Q: What is the target, and which design do we start from?

A: The target is a cold-shock domain (CSD) protein, and the binder is an 80-residue miniprotein. All structures and binding effects here are computed predictions, not laboratory measurements.

Q: These are the two chains.

Target: MSTGTIKFFNVTKGFGFITPDDGSADLFVHVTGLDKSSYPEGQLPQENDHVNYEVVEGQKGPMAGNVSRA

Starting binder: SSFVIVVPADKGDLTADDAQKVYQAALAIAINNSKNSKVTIIFLGFDEEDYDILREIADIVKDSLKKNGYDADVAVEFVN

Computed backbone of the complex, before any changes:
């Protein structure tokens, strides 16, 4: 379980980026990677939200999964 | 000194999957050439509706370069 801060989230395209707390490279997050308890349908992350997430290996590189409010 | 990265559009419209690919490719190329004081990313053939998103991705590339110890200016150009 990793922690970080939402850098931005584009609602139209359904993706954003997380700035990891550990100072590693920013991480891609897709809307389908959002935890529904924290982000029920119609509720999306905002800039500067502090979140928990997992690093998931995708075909296009690492991304965030199970993103929840910290 | 400066370095130019050309990122061609696959189909014009930027999808979330494409955004992930663009970020990873641009970052990898920029890290391999980060000895330069300026990096220009040329986004070739993208729709104008996606320009603001592509600027945000370039800012993220710059931030990730800094986290890797490379403090370069990142500039963006859009070409059709």
């Amino acid at each position: 379980m990793s922690t970080g801060t939402i850098k931005f989230f584009n609602v139209t395209k359904g993706f954003g980026f997380i700035t990891p707390d550990d100072g590693s490279a920013d991480l891609f997050v897709h809307v389908t990677g959002l935890d529904k308890s924290s982000y029920p349908e119609g509720q999306l992350p905002q800039e500067n939200d502090h979140v928990n997430y997992e690093v998931v290996e995708g075909q296009k590189g690492p991304m965030a999964g199970n993103v929840s409010r910290a | 000194s400066s370095f130019v990265i050309v990122v061609p559009a696959d189909k014009g419209d930027l999808t979330a999957d494409d955004a992930q690919k663009v970020y990873q490719a641009a970052l990898a190329i920029a890290i391999n050439n980060s000895k330069n004081s300026k990096v220009t990313i040329i986004f070739l053939g993208f729709d104008e509706e996606d320009y603001d998103i592509l600027r945000e991705i370039a800012d993220i590339v710059k931030d990730s370069l800094k986290k890797n110890g490379y403090d370069a200016d990142v500039a963006v150009e859009f070409v059709n």

How do they sit together?

A: Two binder helices lie across a target sheet that exposes Phe8, Phe15, Phe17 and Phe28. The first helix brings Ala16, Ala19, Gln20 and Tyr23 to these rings, and the second brings Ile53, Glu56 and Ile60. Around the edge, binder Asp13 and Asp50 form salt bridges with target Lys13, binder Asp63 with target Lys7, and binder Lys67 with target Asp26. In each round, the binder is edited and compared with the parent, the best design so far.

Q: What does Ile60Thr do in round 1?

A: Ile60, in the second helix, rests against target Lys7, Phe8, Phe17 and Asp26. The variant is predicted to bind better and becomes the parent. Threonine keeps these neighbors except Phe8, and binder Asp59 gains a salt bridge to Lys7. A smaller, polar side chain probably suits this partly charged rim.

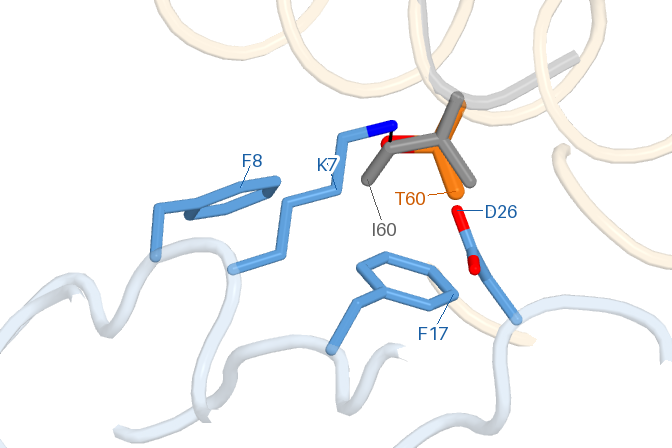
Ile60Thr beside target Lys7, Phe8, Phe17 and Asp26, with the old side chain gray, the new one orange and target residues blue. These views use one predicted model apiece and draw its polar contacts as dashes; only those that persist from model to model count as bonds in the text.

Q: Round 2 combines Gln20His/Ala26Ser. What happens?

A: Both lie in the first helix. Gln20 touches target Phe28 and Lys60 and hydrogen-bonds to the Gly61 backbone, while Ala26 has no lasting contact. The modelled interaction gets stronger, and both edits are kept. His20 lies against Phe28, Lys60, Gly61 and Met63 and bonds to the Pro62 backbone. A ring that can both pack and hydrogen-bond plausibly helps, and Ser26 stays off the target, but the edits are not tested separately.

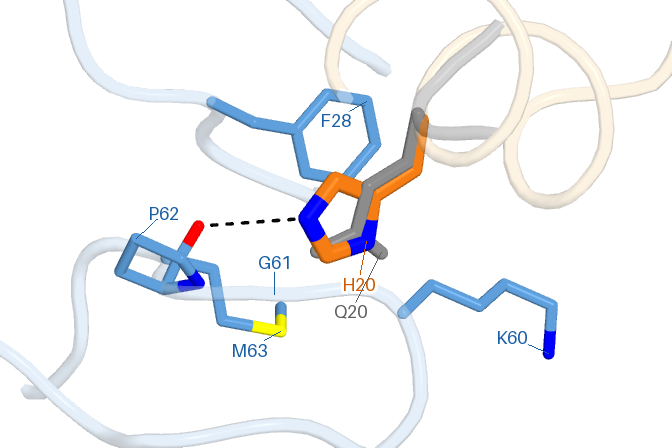
Gln20His with target Phe28, Lys60, Gly61, Pro62 and Met63.

Q: And Ala16Leu/Lys67Gly in round 3?

A: Ala16 sits on target Phe15. Lys67, in the second helix, touches target Gly23, bonds to the Ser24 backbone and pairs with Asp26. Predicted affinity is far lower, so the parent stays. Leu16 reaches Phe28 and His30 too, but Gly67 only grazes Gly23, and binder Asp17 loses a salt bridge to target Lys60. Crowding at 16 or the loss of lysine's polar links could be responsible.

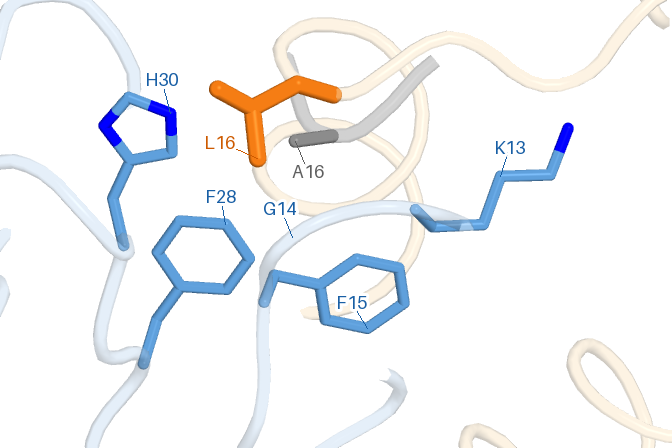
Ala16Leu near target Lys13, Phe15, Phe28 and His30.

Q: How does Tyr23Lys fare in round 4?

A: Tyr23 leans on target Phe17 and hydrogen-bonds to the Asp26 backbone. The variant is expected to be a much weaker binder and is dropped. Lysine has the same partners, so the contacts alone do not explain this. A flexible, charged chain may be a poor substitute for a ring against phenylalanine.

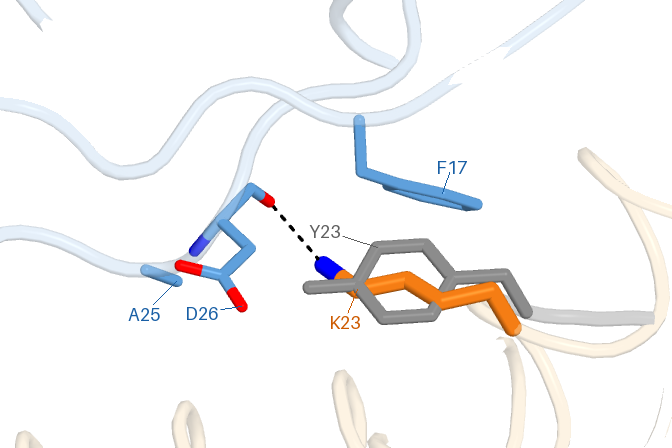
Tyr23Lys beside target Phe17, Ala25 and Asp26.

Q: What about Asp13Gln/Ala19His in round 5?

A: Asp13, in a binder loop, pairs with target Lys13, and Ala19 rests on target Phe15. This design comes out far behind in the prediction and is set aside. Gln13 makes no stable contact, while His19 still touches Phe15. The missing charge pair may matter, or histidine may be too bulky there.

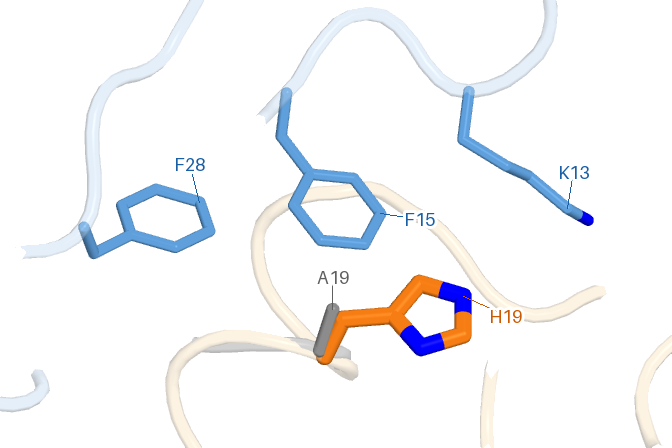
Ala19His near target Lys13, Phe15 and Phe28.

Q: Round 6 brings Ala19Gly/Glu56Met/Asp59Ala/Asp73Ser. What is the result?

A: Ala19 meets target Phe15, Glu56 meets Phe8, Asp59 only brushes Lys7 in this parent, and Asp73, on a strand, has no regular partner. Predicted affinity is about the same, and the parent stands. Gly19 lightly touches Phe15 and Phe28, Met56 stays on Phe8, and Ala59 and Ser73 make no lasting contact. The effects may be small or may cancel.

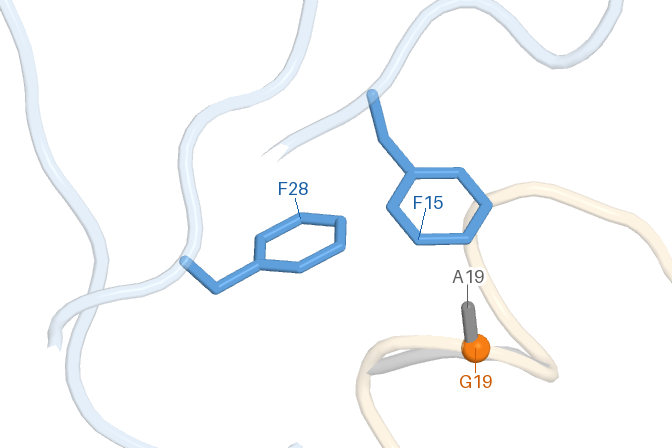
Ala19Gly with target Phe15 and Phe28.

Q: What does round 7 show for Gln24Met?

A: Gln24, in the first helix, lies against target Lys60 and Gly61. The modelled interaction hardly changes, so the edit is not kept. Methionine moves to Pro62, and binder Asp17 loses its bridge to Lys60. One contact seems to be traded for another of similar worth.

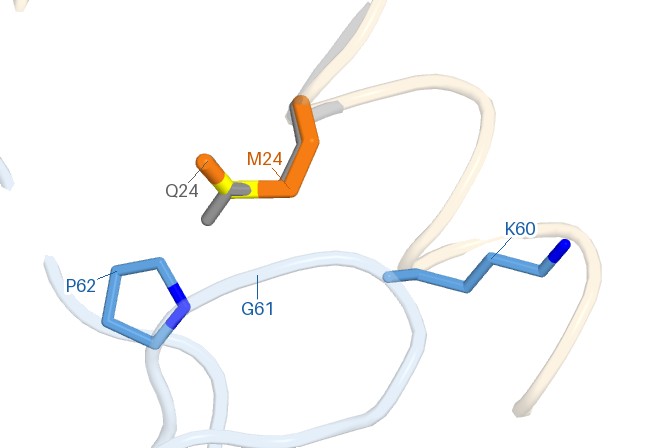
Gln24Met beside target Lys60, Gly61 and Pro62.

Q: And Lys21Glu/Lys66Arg in round 8?

A: Lys21, in the first helix, touches target Lys60, while Lys66, in the second, has no steady partner. The variant comes out level in the prediction and is not adopted. Glu21 forms a salt bridge with Lys60, but binder Asp17 loses its own, which may offset the gain. Arg66 stays out of contact.

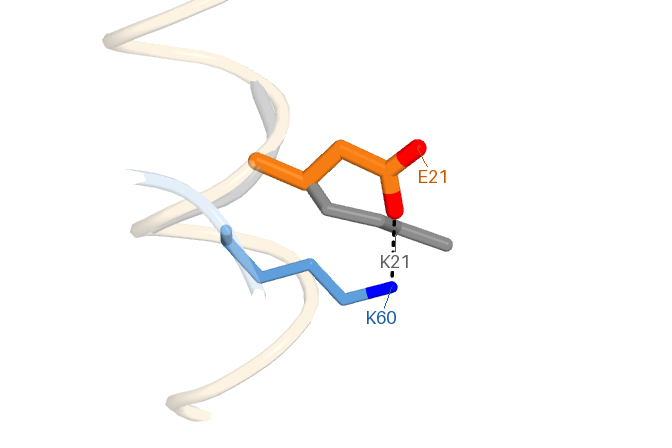
Lys21Glu next to target Lys60.

Q: Round 9 is Ile53Leu. How does it compare?

A: Ile53 nestles against target Phe8, Asn10 and Phe15. The variant is predicted to bind about equally well, and the parent remains. Leucine keeps those partners and adds target Lys13. This patch appears to accept either hydrophobic shape.

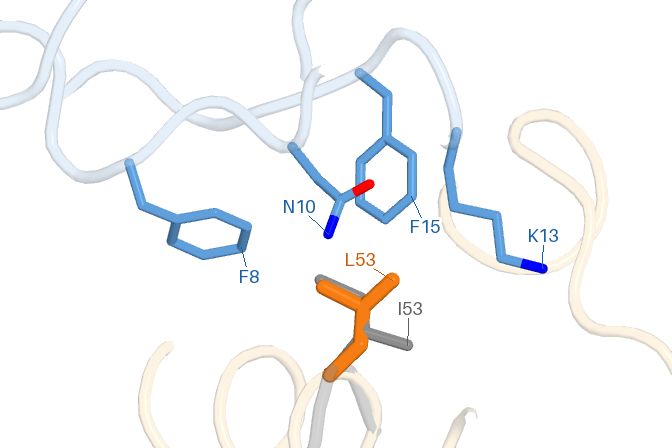
Ile53Leu among target Phe8, Asn10, Lys13 and Phe15.

Q: What follows from Ser64Val in round 10?

A: Ser64, in the second helix, touches target Ala25 and hydrogen-bonds to the Asp26 backbone. The modelled interaction gets much weaker, and the edit is discarded. Valine keeps Ala25 but has no hydroxyl for the bond. Elsewhere, binder Leu14 and Tyr23 gain contacts, while His20 loses its bond to target Pro62, and Gln24 and Thr60 lose target Gly61 and Lys7 respectively. This suggests that the serine helps set the position of the whole binder.

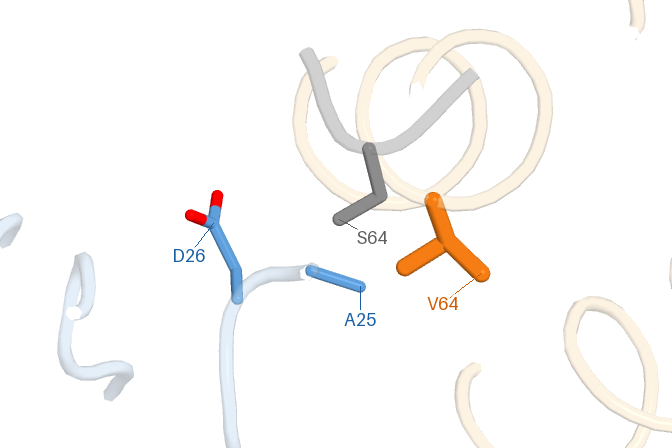
Ser64Val beside target Ala25 and Asp26.

Q: What about Asp17Glu in round 11?

A: Asp17, in the first helix, packs against target Lys60 and forms a salt bridge with it. Predicted affinity is essentially unchanged, and so is the parent. The longer glutamate only skims target Gln59 and Lys60, so that bridge probably contributes little.

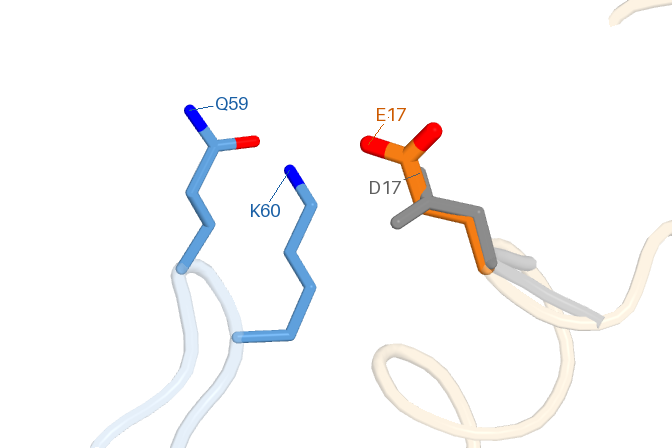
Asp17Glu near target Gln59 and Lys60.

Q: Round 12 pairs Ile53Leu/Lys66Arg. What comes of it?

A: Ile53 contacts target Phe8, Asn10 and Phe15, and Lys66 has no lasting contact. The pair is expected to bind much as the parent does and is not kept. Leu53 again adds target Lys13 and Arg66 finds no partner, consistent with rounds 8 and 9.

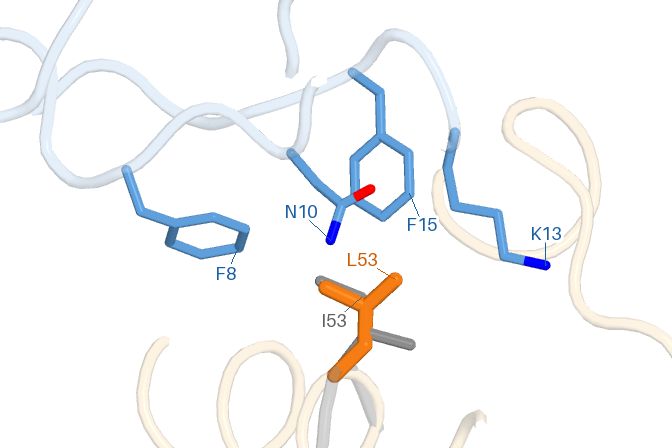
Ile53Leu with target Phe8, Asn10, Lys13 and Phe15.

Q: And Ile53Lys in round 13?

A: The isoleucine lies on that same patch of target Phe8, Asn10 and Phe15. The variant is predicted to bind far worse and is dropped. Lysine loses both rings, touching only Asn10 and target Lys13, which shares its charge. Since leucine is tolerated, the likely requirement is a hydrophobic side chain that covers the phenylalanines.

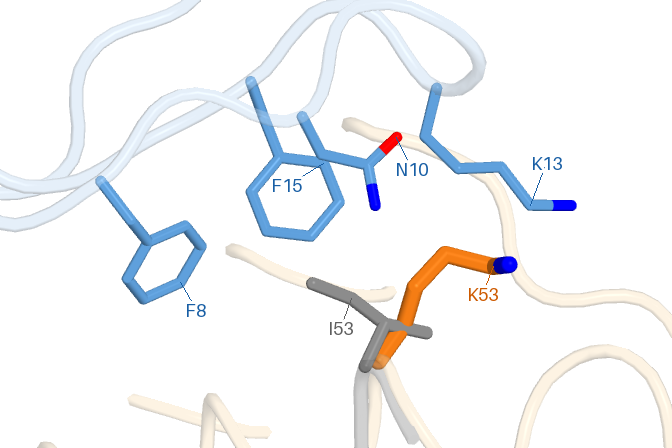
Ile53Lys near target Phe8, Asn10, Lys13 and Phe15.

Q: How does Lys21Glu do alone in round 14?

A: Lys21 rests against target Lys60. The prediction puts the variant on a par with the parent, which stays. Glu21 bridges to Lys60, while the bridges from binder Asp17 to Lys60 and binder Asp13 to target Lys13 disappear. Again, charge pairs seem to be exchanged without net gain.

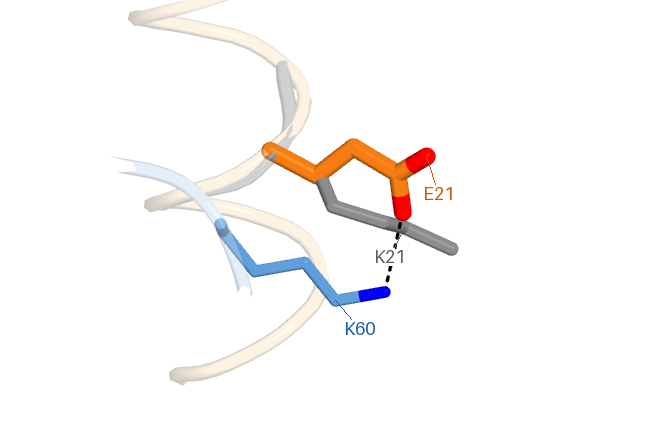
Lys21Glu and target Lys60.

Q: What does Ala16Met do in round 15?

A: Ala16 touches target Phe15. This variant is expected to be a weaker binder and is passed over. Methionine spreads across target Lys13, Gly14, Phe15 and His30, and binder Asp17 loses its bridge to Lys60. Together with round 3, this suggests that bulk at 16 disturbs a close fit, even as it adds contacts.

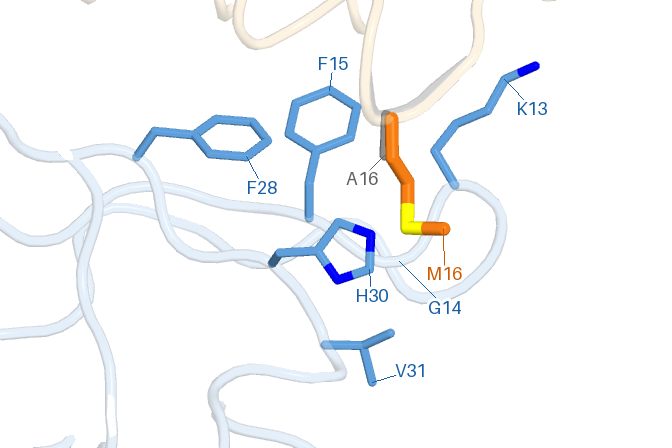
Ala16Met near target Lys13, Gly14, Phe15, Phe28 and His30.

Q: Round 16 joins Ala19Gly/Lys21Glu/Ile53Leu/Glu56Met. What happens?

A: Ala19 touches target Phe15, Lys21 touches Lys60, Ile53 covers Phe8, Asn10 and Phe15, and Glu56 meets Phe8. The combination comes out ahead in the prediction and becomes the parent. Gly19 grazes Phe15 and Phe28, Glu21 takes over the Lys60 bridge from binder Asp17, Leu53 adds target Lys13, and Met56 offers Phe8 a nonpolar surface. Each edit appeared earlier in a variant with no clear predicted effect, so small benefits may be adding up, and none can be singled out.

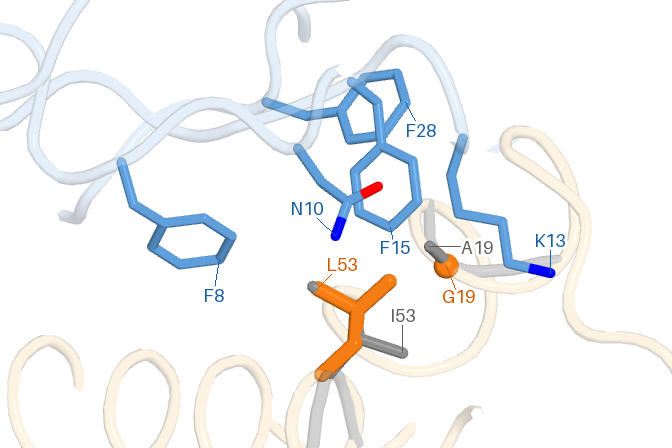
Ile53Leu and Ala19Gly with target Phe8, Asn10, Lys13, Phe15 and Phe28.

Q: What about Gln24Met/Tyr70His in round 17?

A: In this parent, Gln24 touches target Gly61 and Pro62 and hydrogen-bonds to the Pro62 backbone. Tyr70, in a loop, has no steady target contact. Predicted affinity is far lower, and the parent stays. The variant cannot be placed reliably on the target, so its contacts are unknown. Methionine cannot make the hydrogen bond that Gln24 has acquired since round 7, but His70 might instead unsettle the binder's fold.

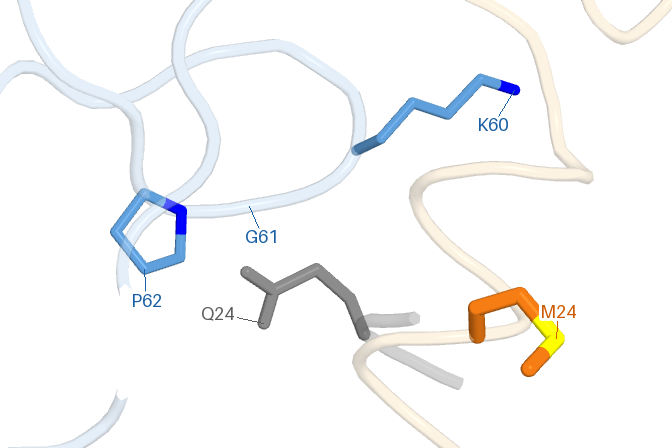
Gln24Met, laid onto the parent's pose, near target Lys60, Gly61 and Pro62.

Q: And His20Arg/Asn32Lys/Ser34Pro/Leu54Ile in round 18?

A: His20 packs against target Phe28, Lys60, Gly61 and Met63 and bonds to the Pro62 backbone. The other three have no lasting target contact, before or after. The modelled interaction gets weaker, so these edits are left out. Arg20 keeps Phe28, Lys60 and Met63 but bonds to Gly61 instead. Binder Gln24 also loses its bond to Pro62, though Asp17 regains its Lys60 bridge. Losing the Pro62 bonds is a plausible cause, but the other edits could act through the fold.

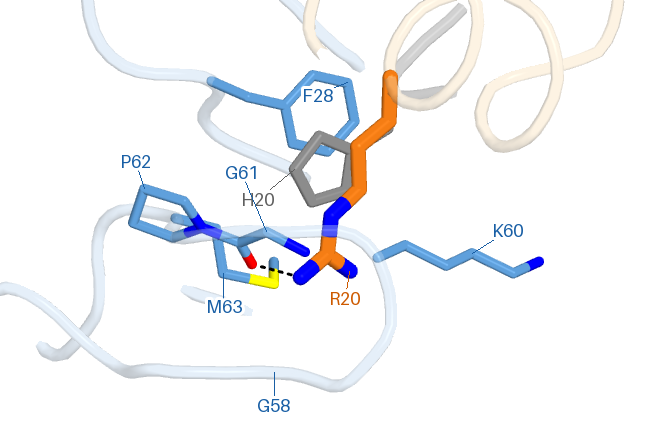
His20Arg with target Phe28, Lys60, Gly61, Pro62 and Met63.

Q: Which design is best overall?

A: The one from round 16, carrying Ala19Gly/Gln20His/Lys21Glu/Ala26Ser/Ile53Leu/Glu56Met/Ile60Thr. It is predicted to bind far better than the starting design, and its interface is modelled with confidence.

Final binder: SSFVIVVPADKGDLTADDGHEVYQASLAIAINNSKNSKVTIIFLGFDEEDYDLLRMIADTVKDSLKKNGYDADVAVEFVN

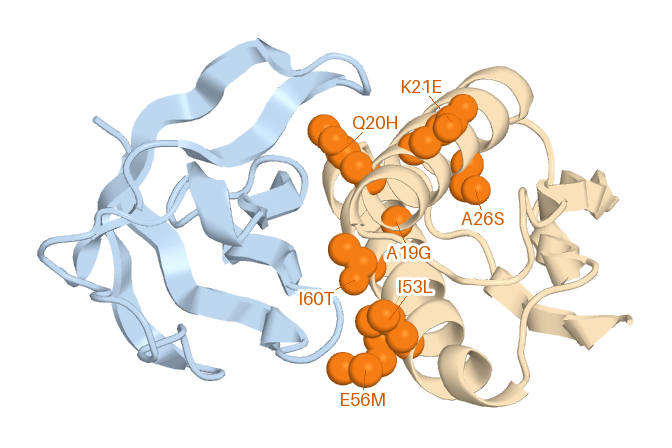
The final complex, with the target pale blue, the binder pale orange and side chains that differ from the start as orange spheres.

Q: What does this target want from a binder?

A: The predictions favor close cover of its exposed phenylalanines: leucine or isoleucine at binder position 53 over Phe8 and Phe15, tyrosine at 23 on Phe17, and small residues at 16 and probably 19 against Phe15. Met56 on Phe8 belongs to the best combination, though its own share is unknown.

At the rim, they favor polar side chains: binder Thr60 between target Lys7 and Asp26, Ser64 bonding to the Asp26 backbone, and probably His20 and Gln24 bonding to the Pro62 backbone. The best design also keeps salt bridges to target Lys7, Lys13, Asp26 and Lys60, although reshuffling those to Lys60 changes little in the prediction.

The predictions argue against lysine at 23 or 53, bulk at 16 and valine at 64. Removing Asp13 or Lys67 is also suspect, though each is replaced only alongside another edit.